# Mutating a nanobody against a NOMO1-like protein

The target is the BOS complex subunit NOMO1-like protein of the gibbon Hylobates moloch, and the sequence used may represent a single domain.

Target sequence: MGFSVIGRVLNGPEGDGVPEAVVTLNNQIKVKTKADGSFRLENITTGTYTIHAQKEHLYFETVTIKIAPNTPQLADIIATG

Starting nanobody: QVQLVESGGGSVQAGGSLRLSCAASGYTLSSYPVGWFRQAPGKEREGVAALYSGYGATYYADSVKGRFTVSLDNAKNTVYLQMNSLKPEDTALYYCAASRSRGLPGSRAKYYDYWGQGTQVTVSA

Modelled complex:
Amino acid sequence: MGFSVIGRVLNGPEGDGVPEAVVTLNNQIKVKTKADGSFRLENITTGTYTIHAQKEHLYFETVTIKIAPNTPQLADIIATG
Amino acid sequence: QVQLVESGGGSVQAGGSLRLSCAASGYTLSSYPVGWFRQAPGKEREGVAALYSGYGATYYADSVKGRFTVSLDNAKNTVYLQMNSLKPEDTALYYCAASRSRGLPGSRAKYYDYWGQGTQVTVSA
């Protein structure tokens, strides 16, 4: 049984949201960001995951995150290039 | 006033281990991203590891994955870098850095706002 989590993809630490970025969790689950850079992942269980975003002309590092119930928002995913 | 003070550097033979510490004052490390960087002579500073403890988020450079571990002791307001299976190419001046970012700035030094003075790690063959 899983739960929903939300996050944002930004173009830099204080940058704008990145629309239509592909967010990949554990190289398996993929979603696209909305116009404001936000995204939602469904049916996620508690655990440790790798996450990264992809968008033409931007570079994102892969990070490891811990997801747990009652933690509905992830740290922002920030373009590094 | 924010201060970051690194310690724990030294000389070790290849295959050995060291643990670096970064003690902070004027800044709560558990609330913000903290990273470790290194710079060898004649090379650019590179990001090694980063932690955003409040979100359980971590980053490791490919060259150190599986060998280095970043962690935080909340009670001591101190972040650690455990370095195992050290190689001569890990020889560098290691810096602790902290960011006001709302996400994990990873390896990008320009996204970190506060820096320590560095601690030397030397790994001999």

The site on the target combines strand residues, including Val63 to Lys66 and Asp76 to Ile78, with loop residues such as Pro13, Glu61, Ala75 and Thr80. The nanobody meets it with CDR2 and CDR3. Residues are numbered sequentially along each chain, not by an antibody convention.

Every structure and effect described here comes from a prediction model, and no binding has been measured. Each candidate is built from, and compared with, the baseline, meaning the best design so far. Mutations are always in the nanobody.

## Leu104 to Phe and Ser107 to Ile

Changing Leu104 to Phe and Ser107 to Ile, both in CDR3, gives a candidate that ranks far worse. In the baseline, Leu104 rests against the target's Val63, and Ser107 hydrogen-bonds to its Glu61 through both backbone and side chain. The candidate has no reliable binding pose. The lost hydroxyl or the added bulk could be responsible, but the two mutations cannot be separated.

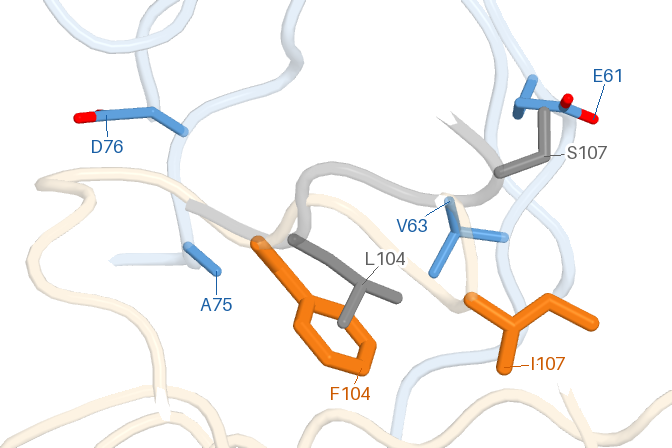
Leu104 to Phe and Ser107 to Ile near target Glu61, Val63, Ala75 and Asp76, with old side chains gray, new ones orange and target residues blue. Each close-up shows one of several predicted models, with close polar atoms joined by dashes; the description keeps to bonds found in a majority of the models.

## Tyr55 to Lys

Predicted affinity decreases sharply when Tyr55 in CDR2 becomes Lys. The tyrosine lies against the target's Leu74 and Ala75, whereas the mutant cannot be placed with confidence. A flexible, charged chain is probably a poor substitute for a ring on this nonpolar patch.

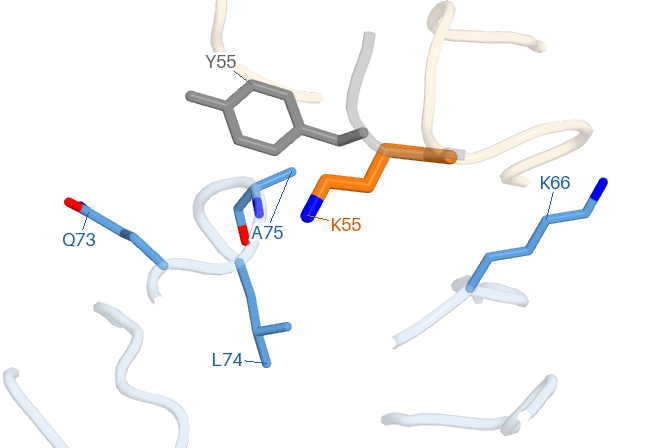
Tyr55 to Lys, laid onto the baseline pose, near target Lys66, Leu74 and Ala75.

## Thr58 to Trp and Gly106 to His

Together, Thr58 to Trp and Gly106 to His have a positive predicted effect. In CDR2, Trp58 keeps the backbone hydrogen bond to the target's Thr64 and adds packing against Thr48, Thr64 and Lys66. In CDR3, Gly106 only grazes the target's Glu61, while His106 reaches Thr80.

Elsewhere, nanobody Ala57 now touches target Ile65, and nanobody Leu104 gains contact with Ala75 and a backbone hydrogen bond to Asp76. Both rings plausibly cover surface left open by smaller residues, although neither can be credited alone. This candidate becomes the baseline.

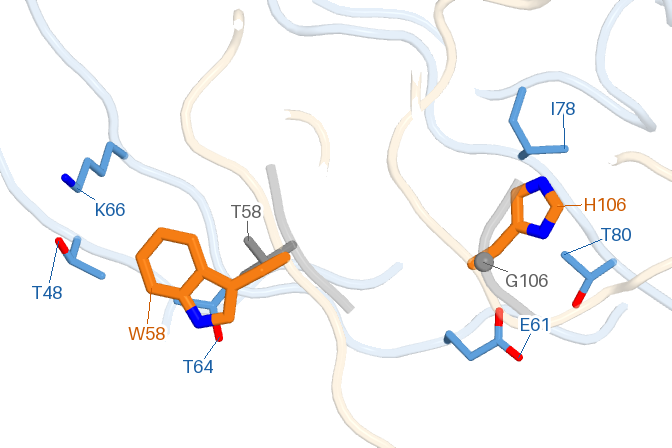
Thr58 to Trp and Gly106 to His, with target Thr48, Thr64, Lys66 and Thr80.

## Tyr52 to Leu and Ser107 to Tyr

The candidate carrying Tyr52 to Leu and Ser107 to Tyr ranks far worse. It has no dependable pose, where the baseline has CDR2's Tyr52 against the target's Ala75 and Ser107 bonded to its Glu61. Both candidates that enlarge Ser107 fare badly, which suggests a need for a small polar residue, but each includes a second mutation.

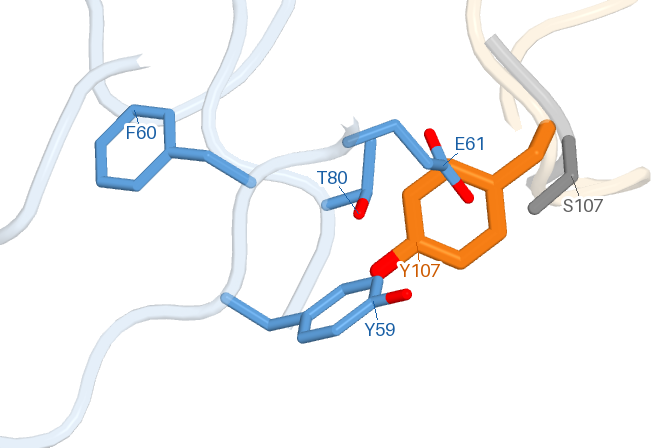
Ser107 to Tyr, laid onto the baseline pose, near target Tyr59, Phe60, Glu61 and Thr80.

## Arg108 to Asp

Replacing Arg108 in CDR3 with Asp leaves predicted affinity essentially unchanged. Both residues lie against the target's Thr80, and the aspartate also hydrogen-bonds to it. Positive charge appears unnecessary here, since a threonine can pair with donors or acceptors. The baseline keeps Arg108.

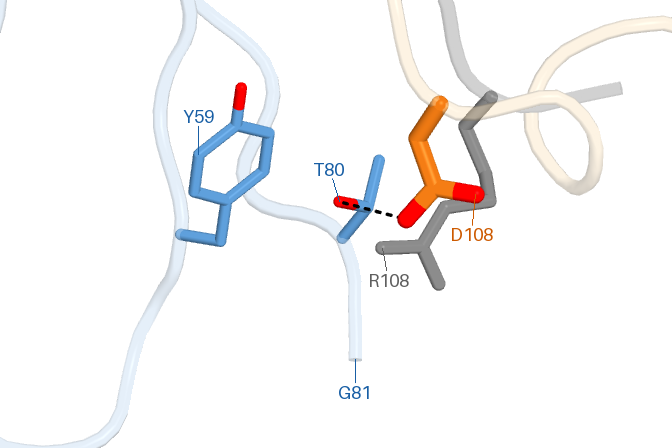
Arg108 to Asp beside target Tyr59, Thr80 and Gly81.

## Ala57 to Pro

The predicted effect of Ala57 to Pro is strongly negative. Ala57 touches the target's Ile65 and sits between CDR2 residues that form backbone hydrogen bonds to its Lys66 and Thr64. With proline, no convincing pose emerges. Its ring restricts the backbone and removes an amide hydrogen, which may disrupt this strand-like pairing.

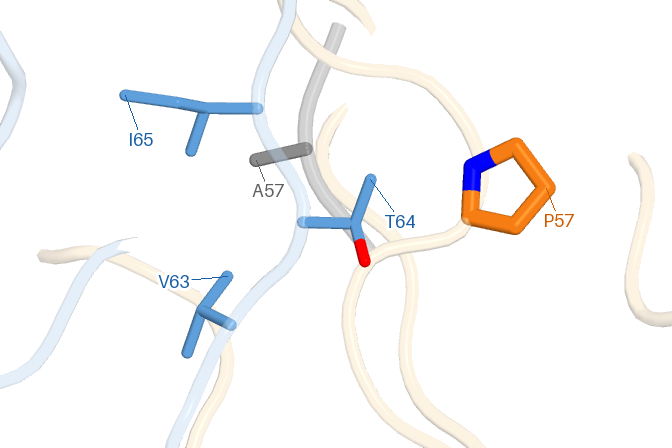
Ala57 to Pro, laid onto the baseline pose, beside target Val63, Thr64 and Ile65.

## Arg108 to Leu

With Arg108 changed to Leu, predicted affinity decreases. Leucine still contacts the target's Thr80, but nanobody Tyr59 loses its packing against target Glu61. Since Asp is tolerated and Leu is less so, the position seems to prefer a polar side chain of either charge.

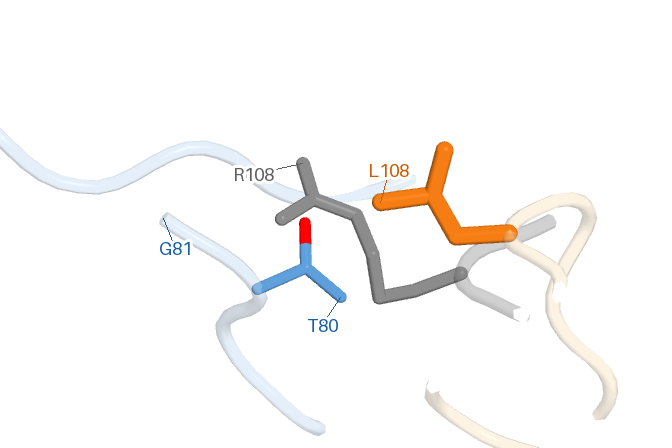
Arg108 to Leu beside target Thr80 and Gly81.

## Tyr59 to Arg

Mutating Tyr59 to Arg in CDR2 produces a candidate that ranks about level with the baseline. Packing against the target's Glu61 gives way to a salt bridge with it, while nanobody Ala57 loses contact with target Ile65. The gain and losses may cancel, and the baseline stands.

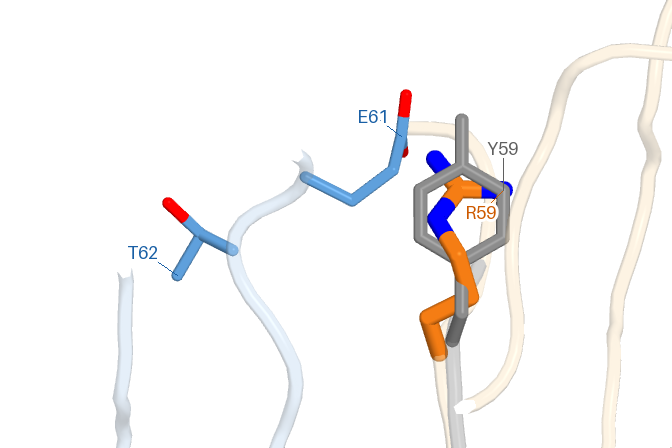
Tyr59 to Arg beside target Glu61 and Thr62.

## Gly103 to Ser

Predicted affinity increases when Gly103 in CDR3 becomes Ser. Glycine only brushes the target's Ala75, Asp76 and Ile78, whereas serine settles against Ile78. Nanobody Arg102 gains a backbone hydrogen bond to target Asp76, and His106 also reaches target Ile78. A small side chain probably fills a gap and steadies the loop along this strand. Ser103 joins the baseline.

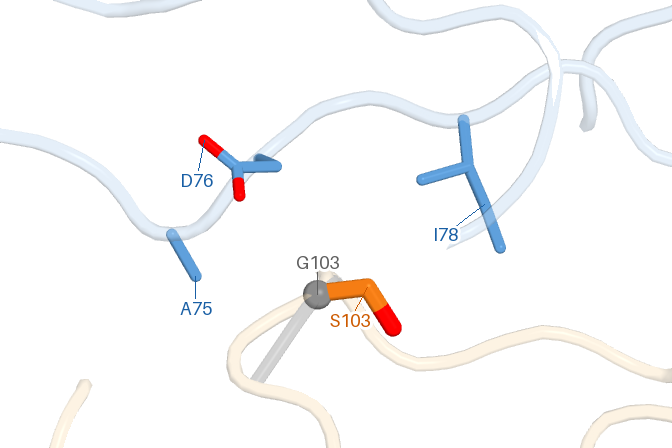
Gly103 to Ser beside target Ala75, Asp76 and Ile78.

## Ser101 to Thr

Ser101 to Thr, also in CDR3, has a neutral predicted effect. Threonine keeps the contact with the target's Pro13 and extends it to Glu14. An extra methyl group near a charged loop residue seems to add little, and Ser101 stays.

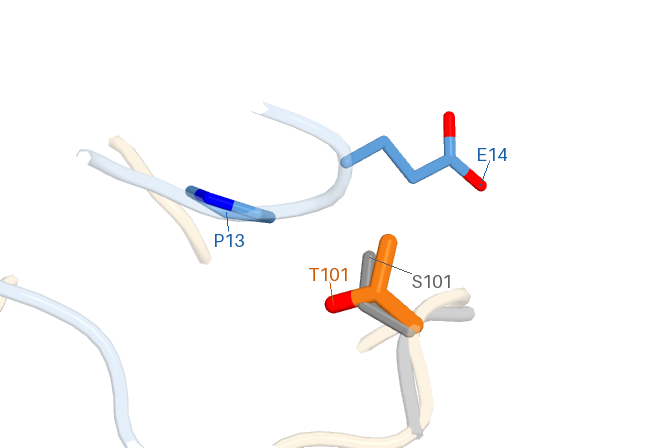
Ser101 to Thr beside target Pro13 and Glu14.

## Tyr111 to Asp

The candidate with Tyr111 changed to Asp ranks far worse. This CDR3 tyrosine covers the target's Gly12, Pro13 and Ile78, but aspartate makes no lasting contact. Other CDR3 interactions go too: the backbone hydrogen bonds from Arg102 to target Asp76 and from Ser107 to target Glu61, and Pro105's contact with target Val63. The ring may therefore support the whole loop as well as covering a nonpolar patch.

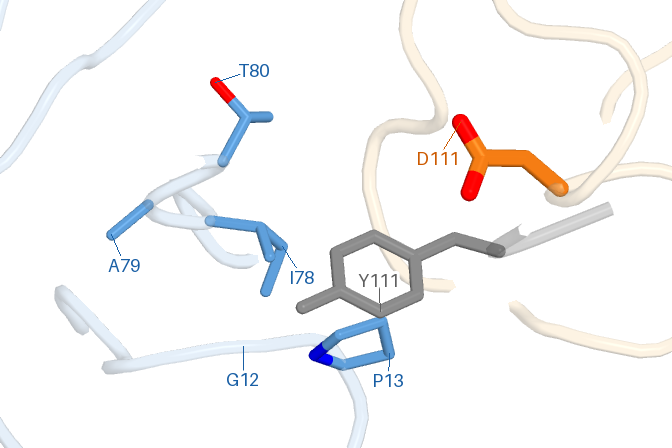
Tyr111 to Asp near target Gly12, Pro13 and Ile78.

## Arg102 to Ile and Ser103 to Lys

Combining Arg102 to Ile with Ser103 to Lys greatly decreases predicted affinity. Ile102 loses the backbone hydrogen bond to the target's Asp76 and only skims the surface. Lys103 keeps contact with target Ile78, reaches Pro13 and forms a salt bridge with Asp76. Nanobody Tyr55 also gains contact with target Ile65 and a hydrogen bond to the Ala75 backbone. These additions may not make up for the lost backbone pairing, though neither mutation is isolated.

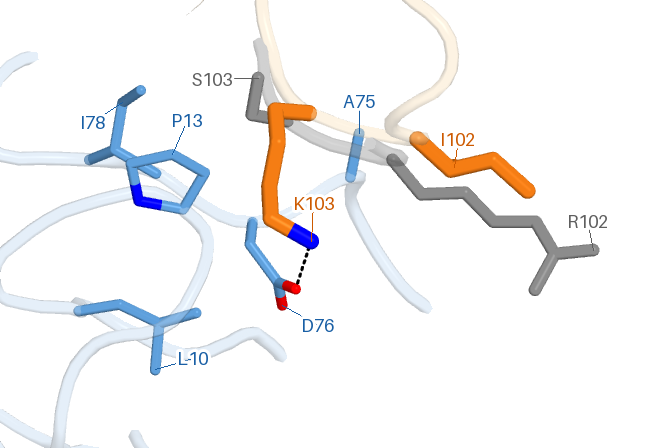
Arg102 to Ile and Ser103 to Lys near target Pro13, Ala75, Asp76 and Ile78.

## Gly56 to Phe and Arg108 to Leu

The predicted effect of Gly56 to Phe with Arg108 to Leu is negative. Phe56 preserves the backbone hydrogen bond to the target's Lys66 and adds packing against it, while Leu108, like the arginine, touches Thr80. These contacts do not explain the decline. Leu108 alone ranks worse on an earlier baseline, so Phe56 need not be the cause.

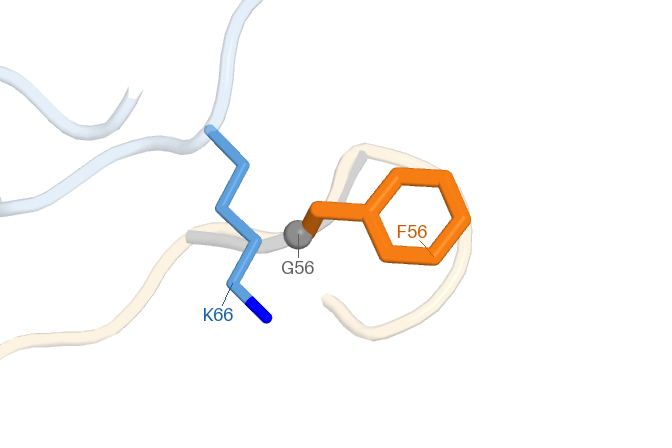
Gly56 to Phe beside target Lys66.

## Tyr111 to Lys

Substituting Lys for Tyr111 decreases predicted affinity steeply. Lysine touches the target's Pro13 but gives up Gly12 and Ile78. Nanobody Arg108 gains a hydrogen bond to the backbone of target Ala79, yet Arg102 again loses its bond to target Asp76. Neither charge appears able to replace the broad face of a ring.

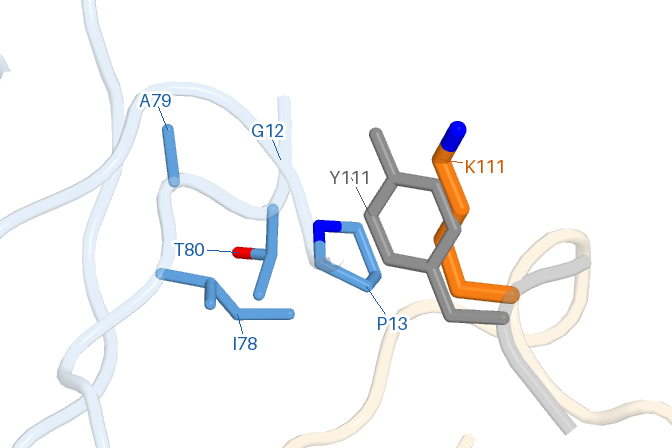
Tyr111 to Lys near target Gly12, Pro13, Ile78 and Ala79.

## Tyr59 to Arg in the Ser103 background

On the present baseline, Tyr59 to Arg ranks better. The arginine now both packs against the target's Glu61 and forms the salt bridge, and Ala57 keeps its contact with target Ile65. Only Ser103 distinguishes this candidate from the earlier Arg59 one, so a steadier CDR3 may let the charge pair form without a cost elsewhere. Arg59 is carried forward.

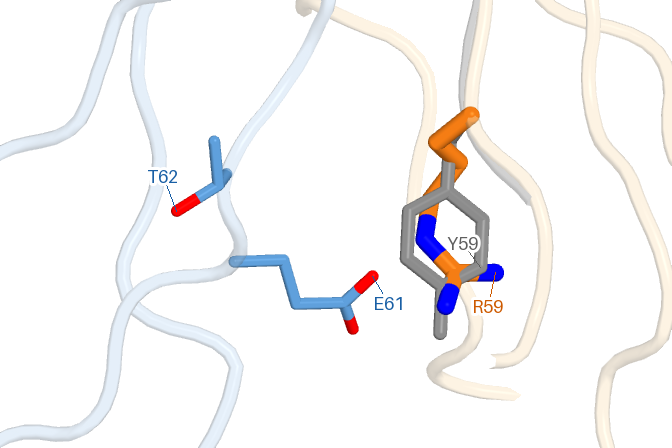
Tyr59 to Arg with target Glu61 and Thr62.

## Arg102 to Val

Arg102 to Val has a strongly negative predicted effect. Valine loses the backbone hydrogen bond to the target's Asp76, holds no stable contact, and the pose shifts. Nanobody Tyr55, Arg59 and Pro105 lose their packing against target Thr71, Glu61 and Val63, respectively. Val and Ile both branch next to the backbone, which might disfavor the loop shape this bond requires. Alternatively, the arginine itself may support that shape.

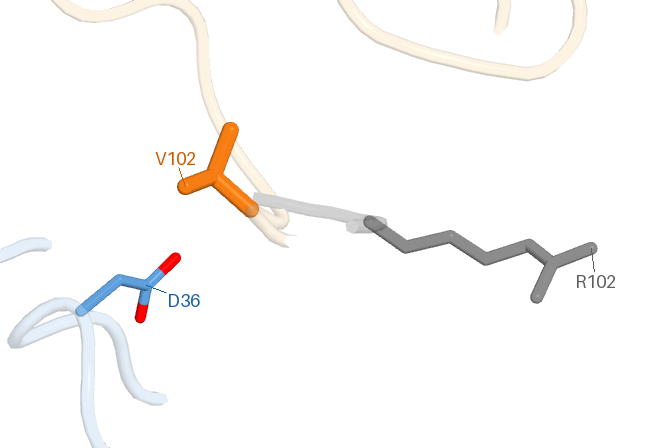
Arg102 to Val, with the old binder laid onto the new pose and target Asp36 drawn.

## Tyr111 to Phe

Predicted affinity holds about steady when Tyr111 becomes Phe. The ring still covers the target's Gly12, Pro13 and Ile78, although nanobody Tyr55 loses contact with target Thr71. Set beside the Asp and Lys results, this suggests that the ring matters and the hydroxyl is dispensable. The baseline retains Tyr111.

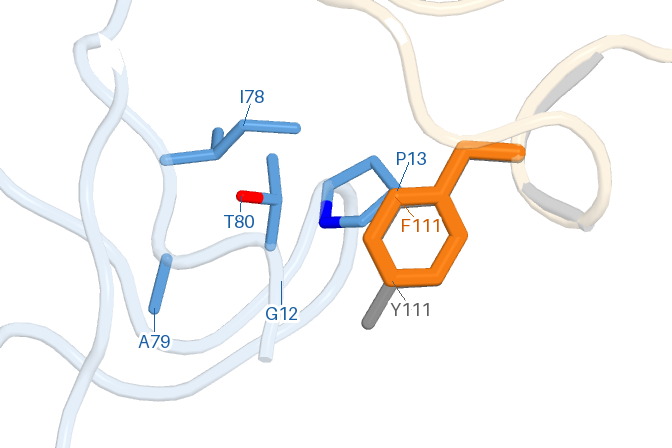
Tyr111 to Phe against target Gly12, Pro13 and Ile78.

## Tyr52 to Asn and Arg59 to Tyr

With Tyr52 changed to Asn and Arg59 returned to Tyr, the candidate ranks worse. Asn52 scarcely reaches the target's Ala75, and Tyr59 has neither the salt bridge nor any persistent contact with Glu61. Nanobody Ser103 gains contact with target Asp76, while Tyr55 loses target Thr71. The reversion undoes an earlier gain, so the contribution of Asn52 is uncertain.

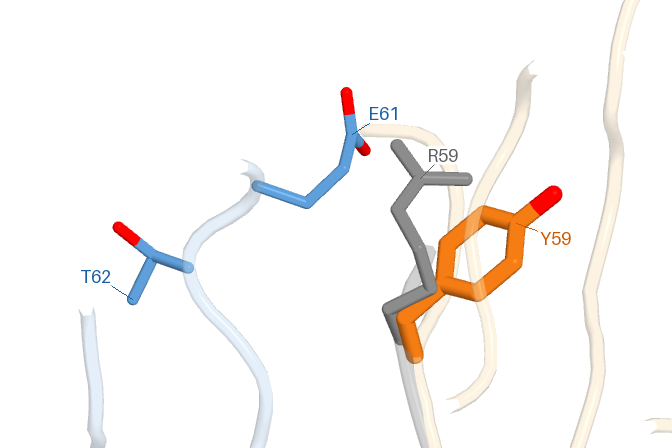
Arg59 to Tyr near target Glu61 and Thr62.

## The final design

The best design overall carries Thr58 to Trp, Tyr59 to Arg, Gly103 to Ser and Gly106 to His. It ranks far better than the starting nanobody, and its interface is predicted with confidence.

Final sequence: QVQLVESGGGSVQAGGSLRLSCAASGYTLSSYPVGWFRQAPGKEREGVAALYSGYGAWRYADSVKGRFTVSLDNAKNTVYLQMNSLKPEDTALYYCAASRSRSLPHSRAKYYDYWGQGTQVTVSA

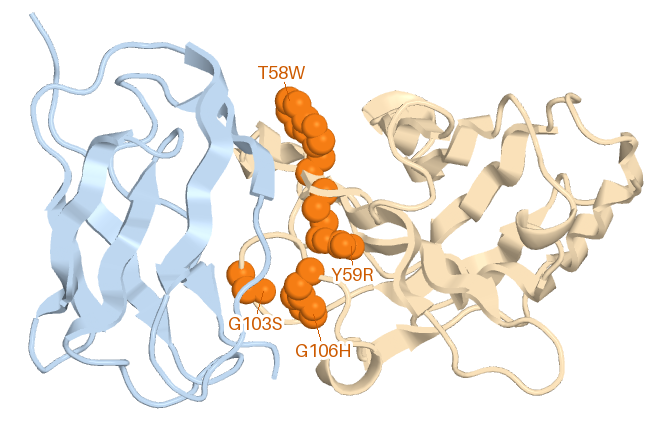
The final complex, with the target pale blue, the nanobody pale orange and the side chains that differ from the start as orange spheres.

## What this target wants from a binder

The predictions favor a binder that pairs its backbone with the target's strands. Nanobody Gly56 and Trp58 do so at target Lys66 and Thr64, and Arg102 and Leu104 at target Asp76. Proline at nanobody position 57 and branched Val or Ile at 102 are best avoided.

Around this pairing, the predictions favor rings on the target's nonpolar patches: Tyr or Phe at 111 over Gly12, Pro13 and Ile78, and Tyr at 55 over Leu74 and Ala75. The charged replacements tried at these positions rank far worse. Trp58 and His106 are favored as a pair, and a small Ser at 103 suits target Ile78.

Polar partners are preferred at the target's Glu61 and Thr80. Arg59 supplies a salt bridge to Glu61, with a predicted benefit once Ser103 is present, and position 108 accepts Arg or Asp more readily than Leu. Tyr52, Leu104 and Ser107 are prudent to keep, although the evidence for them comes only from double mutations.